# Fitting a minibinder to beta-hydroxyacyl-ACP dehydratase

How can one small protein satisfy the hydrogen-bonding groups of an exposed strand while covering the oily side chains beside it? This site on bacterial beta-hydroxyacyl-ACP dehydratase poses that problem for a 69-residue minibinder. All structures and outcomes here are computational predictions about the interface, not measurements.

Target sequence: MDNDIRNEFEKGTAKPYNILPHSFPFVMLDKVLDVEKGRRGKGEKLVTCDDYPGRGDMFPQVLLLEASAQLSGIVSGREEGGYLAGMKNIHFEKNVMPGDVVEFESVMQGVFGGMYIFRVSARVGNETVMKGDIYLALA

Starting binder: GKRYRLTINAEPNPAAPPPRFEVSVSRPEILKDPEVRRSIEDVRAFAERLSAANGGRAYDMTYTVEEVN

Structure prediction before any mutation:
Amino acid sequence: MDNDIRNEFEKGTAKPYNILPHSFPFVMLDKVLDVEKGRRGKGEKLVTCDDYPGRGDMFPQVLLLEASAQLSGIVSGREEGGYLAGMKNIHFEKNVMPGDVVEFESVMQGVFGGMYIFRVSARVGNETVMKGDIYLALA
Amino acid sequence: GKRYRLTINAEPNPAAPPPRFEVSVSRPEILKDPEVRRSIEDVRAFAERLSAANGGRAYDMTYTVEEVN
């Protein structure tokens, strides 16, 4: 599986940052990798000081959830959009700092009652910085 | 500084018009830490954005902050 997110952006066919209705300029995945639609995918984000102006070196950890929801939407293969409907046992274990490359993973667990369930995680190197389950309501 | 484990749970609550946002801390003195106060503000703002994105639907959201040693 060979994913080149730059080519998708240059062609105008990929919209990883606009899959959810609350797309904001704060968090945008830099790469989307190894996507098996309906199963799993990975994403990366290089954290910079400009990602959240006025906060110094403190990257708000809730933005990891927004990035995970964007990735999960892509993994779902549902292009009509949706929203983040729920969260279960989302743990933030470690702060993320400028210069960190955050690797996201989303694994689809199932579909129940119109809800798509994803197990998500974010890592910097070998250390987990966030993990848990999210629920997307997709059209 | 201290390290904290932060846990979020959220479920939609379509029958309860005012959203609920509850914060639980392991010890009251950790609320003196500006990092903890800022994280609480970030989660509250995130909860408001979720409600707005979902057509104003309310959520039952809990946010737990625990010291980790």
């Amino acid at each position: 599986m060979d994913n080149d997110i730059r080519n998708e952006f240059e062609k105008g066919t990929a919209k990883p940052y606009n899959i959810l209705p609350h797309s904001f300029p704060f968090v945008m995945l830099d790469k989307v990798l190894d996507v098996e639609k309906g199963r799993r995918g990975k994403g990366e984000k290089l954290v910079t000081c400009d990602d959240y102006p006025g906060r110094g070196d403190m990257f708000p950890q809730v933005l990891l959830l927004e990035a995970s929801a964007q990735l999960s939407g892509i993994v779902s293969g549902r292009e009509e959009g949706g929203y983040l409907a729920g969260m279960k046992n989302i743990h933030f274990e470690k702060n993320v700092m400028p210069g960190d490359v955050v690797e996201f993973e989303s694994v689809m667990q199932g579909v129940f009652g119109g809800m798509y369930i994803f197990r998500v995680s974010a890592r910097v190197g070998n250390e987990t910085v966030m993990k848990g389950d999210i629920y997307l309501a997709l059209a | 500084g201290k390290r904290y484990r932060l846990t979020i749970n959220a479920e939609p609550n379509p029958a309860a018009p005012p959203p609920r946002f509850e914060v639980s801390v392991s010890r009251p003195e950790i609320l003196k830490d500006p990092e903890v106060r800022r994280s609480i503000e970030d989660v509250r703002a995130f909860a408001e954005r979720l409600s707005a994105a979902n057509g104003g639907r309310a959520y039952d959201m809990t946010y737990t902050v625990e010291e980790v040693n």

The binder's first strand initially pairs with the target strand around Met87 to Phe92, with the binder's second helix alongside. Each candidate is built on, and compared with, the best design so far. Residues are the binder's unless assigned to the target.

## Arg3 to Tyr, Arg57 to Gln, Tyr59 to Asn

Q: Arg3 and Arg57 graze target Lys94 and Tyr83, respectively. Tyr59 hydrogen-bonds to target Leu84's backbone and rests on target Ala85. Do these changes strengthen predicted binding?

A: No, predicted binding weakens, and they are dropped. The binder shifts, Tyr3 and Gln57 lack steady contacts, and Asn59 only brushes target Ala85. Losing the tyrosine's interactions may contribute.

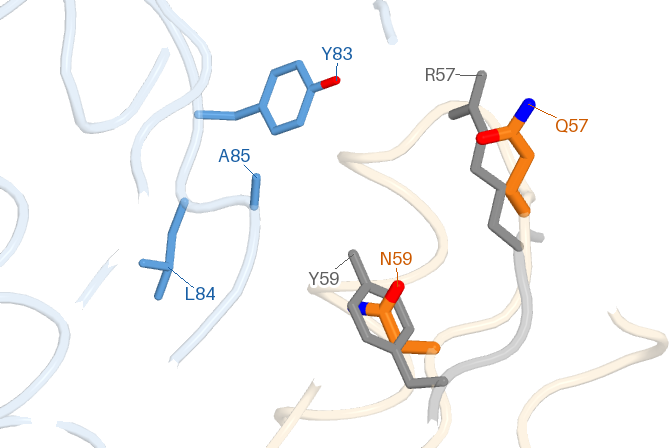
Tyr59 to Asn and Arg57 to Gln, with old side chains gray, new ones orange, and target Tyr83, Leu84 and Ala85 blue. In every panel, a dashed line is a polar contact in that particular model; only those that persist from model to model count as bonds in the text.

## Ile8 to Leu

Q: Ile8 touches target Met87 and Phe92 and pairs backbones with target Ile90. Is leucine enhancing, neutral or detrimental for predicted affinity?

A: Enhancing, so it is kept. Leu8 has the same partners, while Tyr63 gains contact with target Phe92 and salt bridges to target Glu66 and Glu93 disappear. Leucine's different branching may let neighbouring side chains fit better.

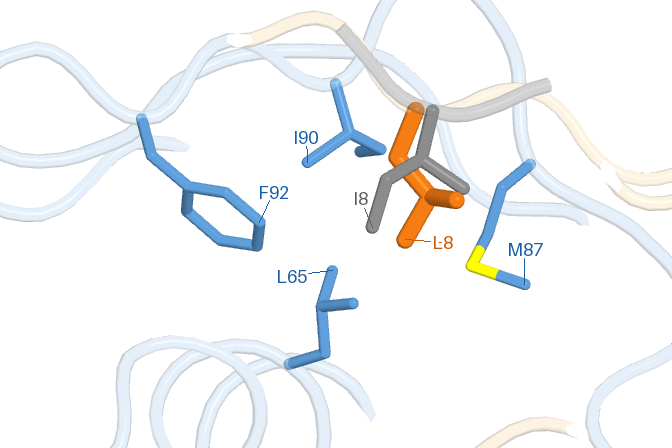
Ile8 to Leu near target Met87, Ile90 and Phe92, with the old binder overlaid on the new pose.

## Pro12 to Val

Q: Pro12, in the first strand, leans on target Ala85. Should valine go into affinity maturation?

A: Yes; it boosts predicted binding and is carried forward. Val12 touches target Tyr83 and Ala85 and pairs backbones with the latter. Valine has the backbone NH that proline lacks, which probably extends the strand pairing.

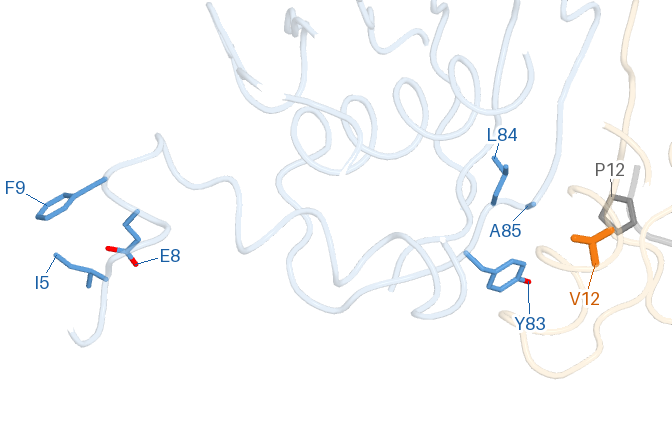
Pro12 to Val beside target Tyr83, Leu84 and Ala85.

## Leu6 to Tyr, Asn9 to Asp, Pro17 to Glu

Q: Leu6 packs and pairs backbones with target Phe92, Asn9 hydrogen-bonds to target Asn89's backbone, and loop residue Pro17 has no steady partner. Could you say whether these changes are favourable?

A: They are predicted to be neutral and are not kept. The new residues preserve those contacts, and Glu17 remains unengaged. Opposing effects could be cancelling.

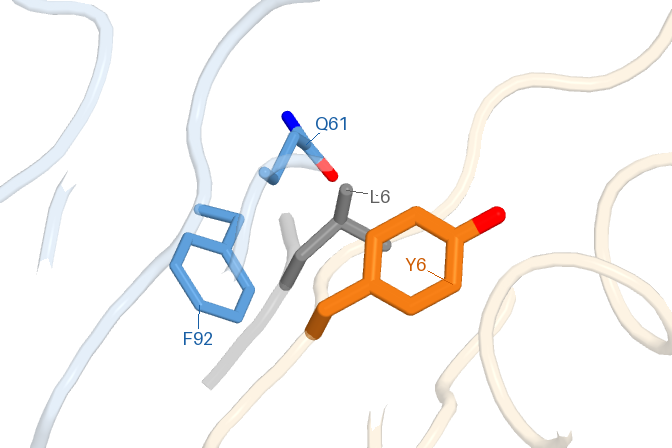
Leu6 to Tyr beside target Gln61 and Phe92.

## Asn9 to Asp

Q: Asn9 bonds to target Asn89's backbone. Tell me whether aspartate alone gains or loses affinity.

A: It loses predicted affinity, so Asn9 stays. The hydrogen bond survives, and the contacts do not explain the loss. The previous candidate's other changes may have masked this cost.

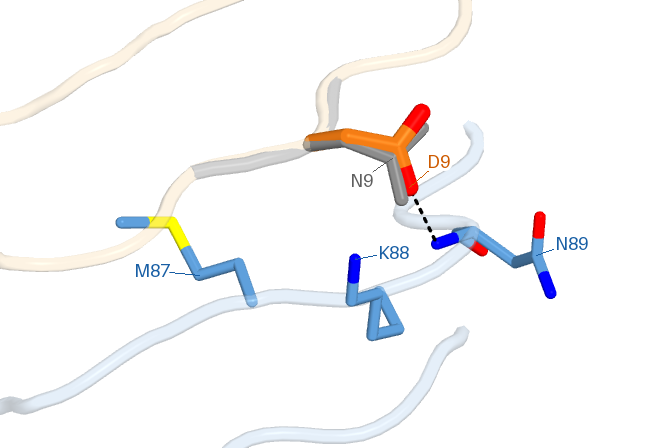
Asn9 to Asp near target Met87, Lys88 and Asn89, with the old binder overlaid on the new pose.

## Leu6 to Arg

Q: Leu6 meets target Phe92 through packing and backbone pairing. Would I regret ordering arginine?

A: Not really; predicted binding is about the same, and Leu6 stays. Arg6 retains those interactions and adds hydrogen bonds to target Gln61 and Asn95. These may merely repay the cost of displacing water.

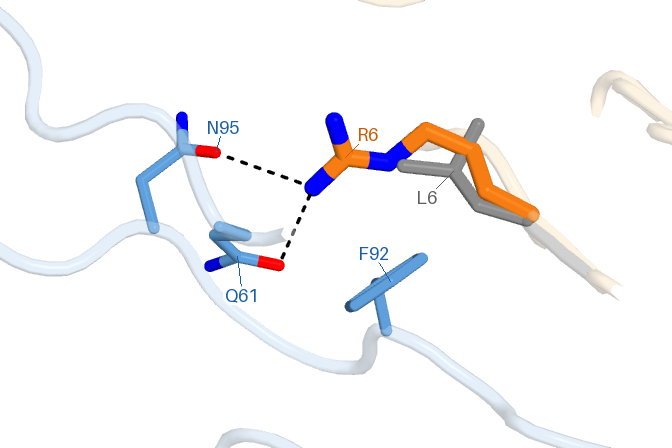
Leu6 to Arg with target Gln61, Phe92 and Asn95.

## Arg57 to Lys

Q: Loop residue Arg57 now lies against target Tyr83. Does lysine bring stronger binding?

A: No; predicted binding roughly matches the best design so far, which stands. Lys57 makes no lasting target contact, suggesting that this packing contributes little.

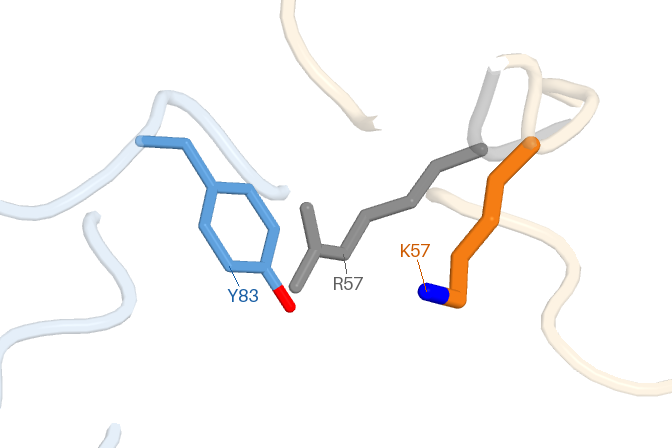
Arg57 to Lys near target Tyr83.

## Leu8 to Ile

Q: Leu8 pairs backbones with target Ile90 and touches target Phe92. How would you classify reverting to isoleucine?

A: Detrimental to predicted affinity, so leucine remains. Ile8 regains target Met87, but Tyr63 loses target Phe92. This mirrors the earlier swap, supporting the idea that leucine helps through neighbouring packing.

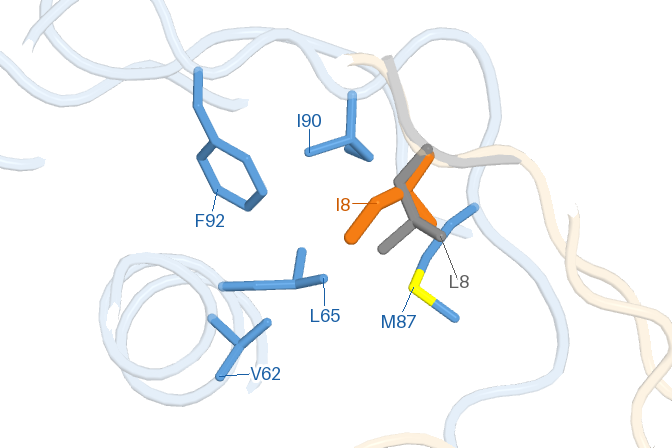
Leu8 to Ile among target Met87, Ile90 and Phe92.

## Asn9 to Pro

Q: Asn9 bonds to target Asn89's backbone from the middle of the paired strand. Should proline advance?

A: No; it severely undermines predicted binding. Pro9 has no steady contact, the binder shifts, and Ala10 and Val12 lose their backbone bonds to target Met87 and Ala85. Proline's constrained ring and missing NH probably disrupt the strand.

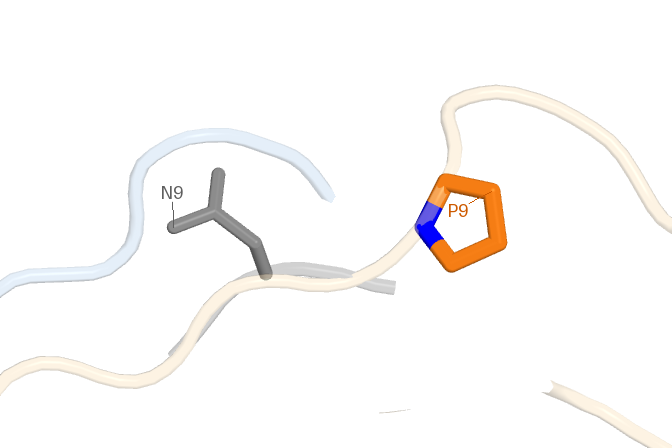
Asn9 to Pro, with the old binder overlaid on the new pose.

## Glu11 to Asp, Asn54 to Phe, Tyr59 to Phe

Q: Glu11 grazes target Ala85 and Gly86, Asn54 touches target Tyr83, and Tyr59 contacts target Leu84 and bonds to its backbone. Is this combination favourable?

A: No, it is unfavourable for predicted binding and is discarded. Asp11 remains peripheral, Phe54 touches target Tyr83 and Ala85, and Phe59 touches target Ala85 and Met87. Losing the tyrosine hydroxyl's hydrogen bond may outweigh the new packing, though no change is isolated.

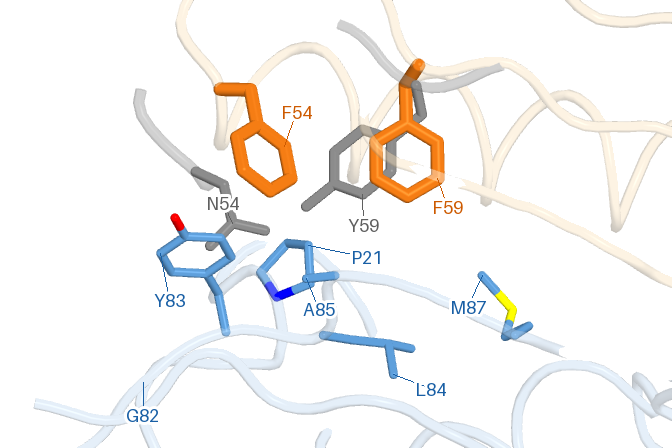
Asn54 to Phe and Tyr59 to Phe near target Tyr83, Leu84, Ala85 and Met87.

## Asn9 to Gly, Val43 to Ala, Arg49 to Leu

Q: Asn9 bonds to target Asn89. On the helix, Val43 touches target Val62 and Arg49 forms a salt bridge with target Glu66. Does this candidate gain or lose affinity?

A: Neither; predicted affinity is essentially unchanged, and it is set aside. The new residues only skim the target. The binder shifts and Leu8 settles against target Leu65 and Ile90, perhaps compensating.

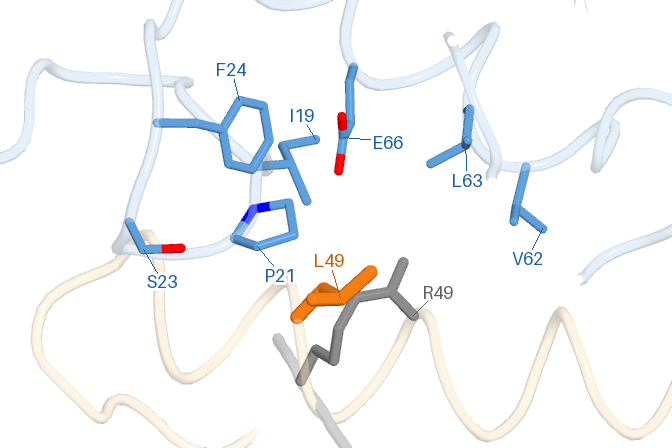
Arg49 to Leu near target Ile19, Pro21 and Glu66.

## Leu6 to Tyr, Ala47 to Val, Asn54 to Ile

Q: Leu6 engages target Phe92, helix residue Ala47 has no steady target contact, and loop residue Asn54 touches target Tyr83. Would I regret ordering these changes?

A: No, predicted binding improves, and all three are kept. Their own partners are unchanged, but Phe46 gains target Leu84, Leu50 gains target Leu20, and Asn9 gains target Lys88, while some other contacts lapse. The helix may sit better, though no single change can take the credit.

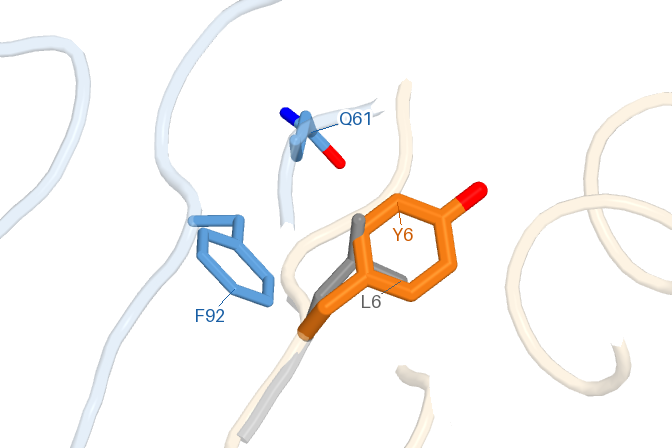
Leu6 to Tyr with target Gln61 and Phe92.

## Tyr6 to Thr, Ala10 to Val, Phe46 to Ala

Q: Tyr6 and Ala10 pack and pair with target Phe92 and Met87, respectively. Phe46 covers target Leu20, Val62, Leu65 and Leu84. Do these changes strengthen binding?

A: No, predicted binding weakens greatly, and they are dropped. No reliable bound arrangement emerges, so the new contacts are unknown. Removing Phe46's ring from the oily patch is one plausible cause.

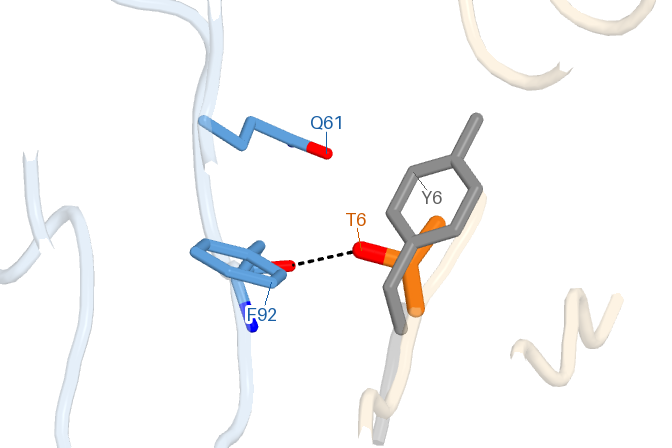
Tyr6 to Thr with target Gln61 and Phe92.

## Tyr4 to Arg

Q: Tyr4, early in the first strand, only brushes target Phe92. Is arginine enhancing, neutral or detrimental?

A: Strongly detrimental to predicted affinity, so Tyr4 stays. Arg4 grazes target Glu93 and Asn95, the binder moves, and Val12 loses its backbone bond to target Ala85. Tyrosine may support the binder's fold or positioning, since its direct contact explains little.

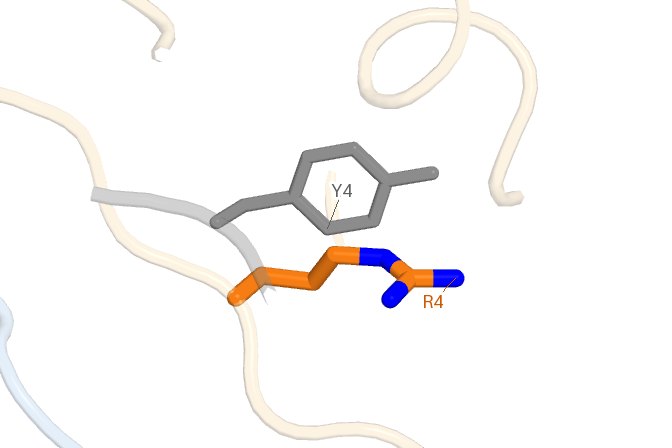
Close-up of Tyr4 to Arg.

## Arg3 to Ile, Tyr6 to Ala, Phe46 to Leu

Q: Arg3 sits near the similarly charged target Lys94, Tyr6 engages target Phe92, and Phe46 covers the oily patch. Should these changes advance?

A: No; they seem to undermine predicted binding. Ile3 has no steady partner, and Ala6 keeps target Phe92. Leu46 reaches target Val62 and Glu66 but misses target Leu20, Leu65 and Leu84. Reduced coverage is a likely contributor, though it is not tested alone.

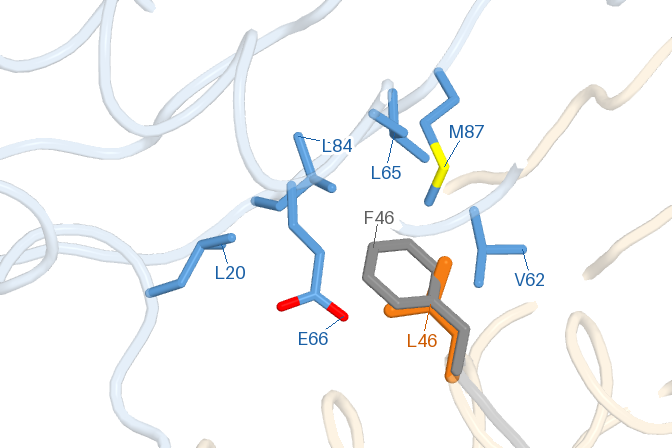
Phe46 to Leu among target Leu20, Val62, Leu65, Glu66 and Leu84.

## Tyr6 to Glu, Arg38 to Met, Arg57 to Gln

Q: Tyr6 engages target Phe92, helix residue Arg38 lies against target Arg55, and Arg57 hydrogen-bonds to target Tyr83. Could you say whether these changes favour binding?

A: They are predicted to be unfavourable and are left out. Glu6 keeps target Phe92, Met38 touches target Arg55 and Met58, and Gln57 disengages. Placing a carboxylate beside target Phe92 may be costly, but the effects cannot be separated.

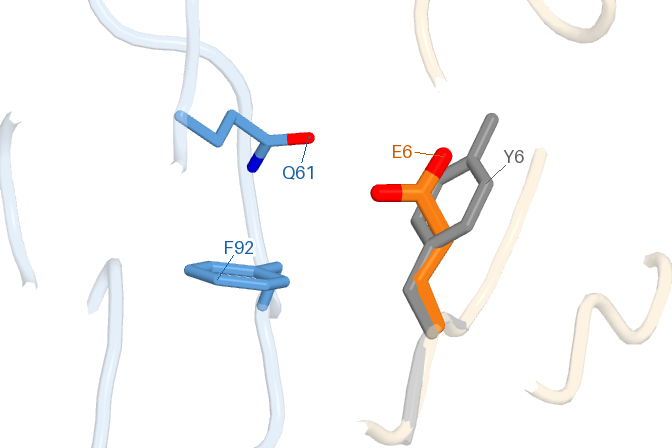
Tyr6 to Glu beside target Gln61 and Phe92.

## Arg38 to Asp

Q: Arg38 rests against target Arg55 despite their shared positive charge. Tell me whether aspartate gains or loses affinity.

A: Predicted affinity falls sharply, so Arg38 stays. The binder cannot be placed with confidence, leaving the cause uncertain. Aspartate may be too short and polar to supply the packing that arginine and methionine both offer.

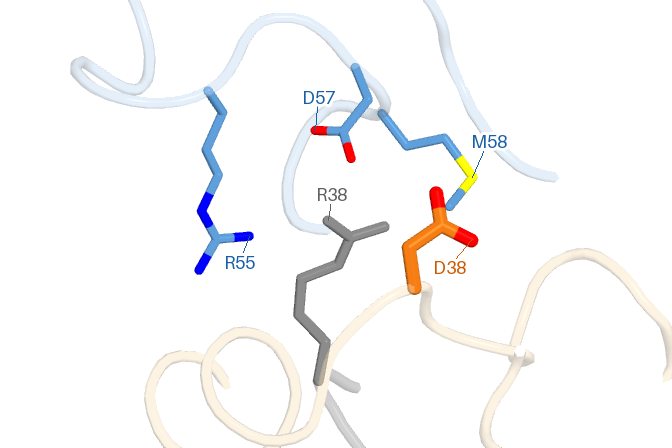
Arg38 to Asp near target Arg55, Asp57 and Met58, with the variant overlaid on the earlier design's pose.

## What this target wants

The best design overall combines Ile8 to Leu, Pro12 to Val, Leu6 to Tyr, Ala47 to Val and Asn54 to Ile. Its interface is confidently modelled, and its predicted binding is far better than the starting binder's.

Final binder: GKRYRYTLNAEVNPAAPPPRFEVSVSRPEILKDPEVRRSIEDVRAFVERLSAAIGGRAYDMTYTVEEVN

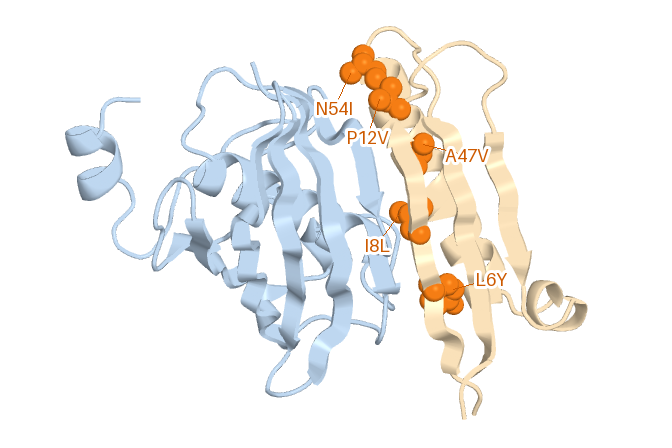
The final complex, with the target pale blue, the binder pale orange and side chains differing from the start as orange spheres.

The predictions favour an uninterrupted binder strand from positions 6 to 12, paired along target Ala85 to Phe92. They prefer leucine over isoleucine at 8, asparagine over aspartate at 9, and valine over proline at 12. Position 6 tolerates leucine or arginine, while Tyr6, Val47 and Ile54 are favoured as a group.

Beside the strand, they favour a large hydrophobic ring at 46 over target Leu20, Val62, Leu65 and Leu84, and a tyrosine at 59 bonded to target Leu84's backbone, although both lessons rest on combined changes. They argue most clearly against proline at 9, arginine at 4 and aspartate at 38, even though that aspartate would complement the nearby target charge.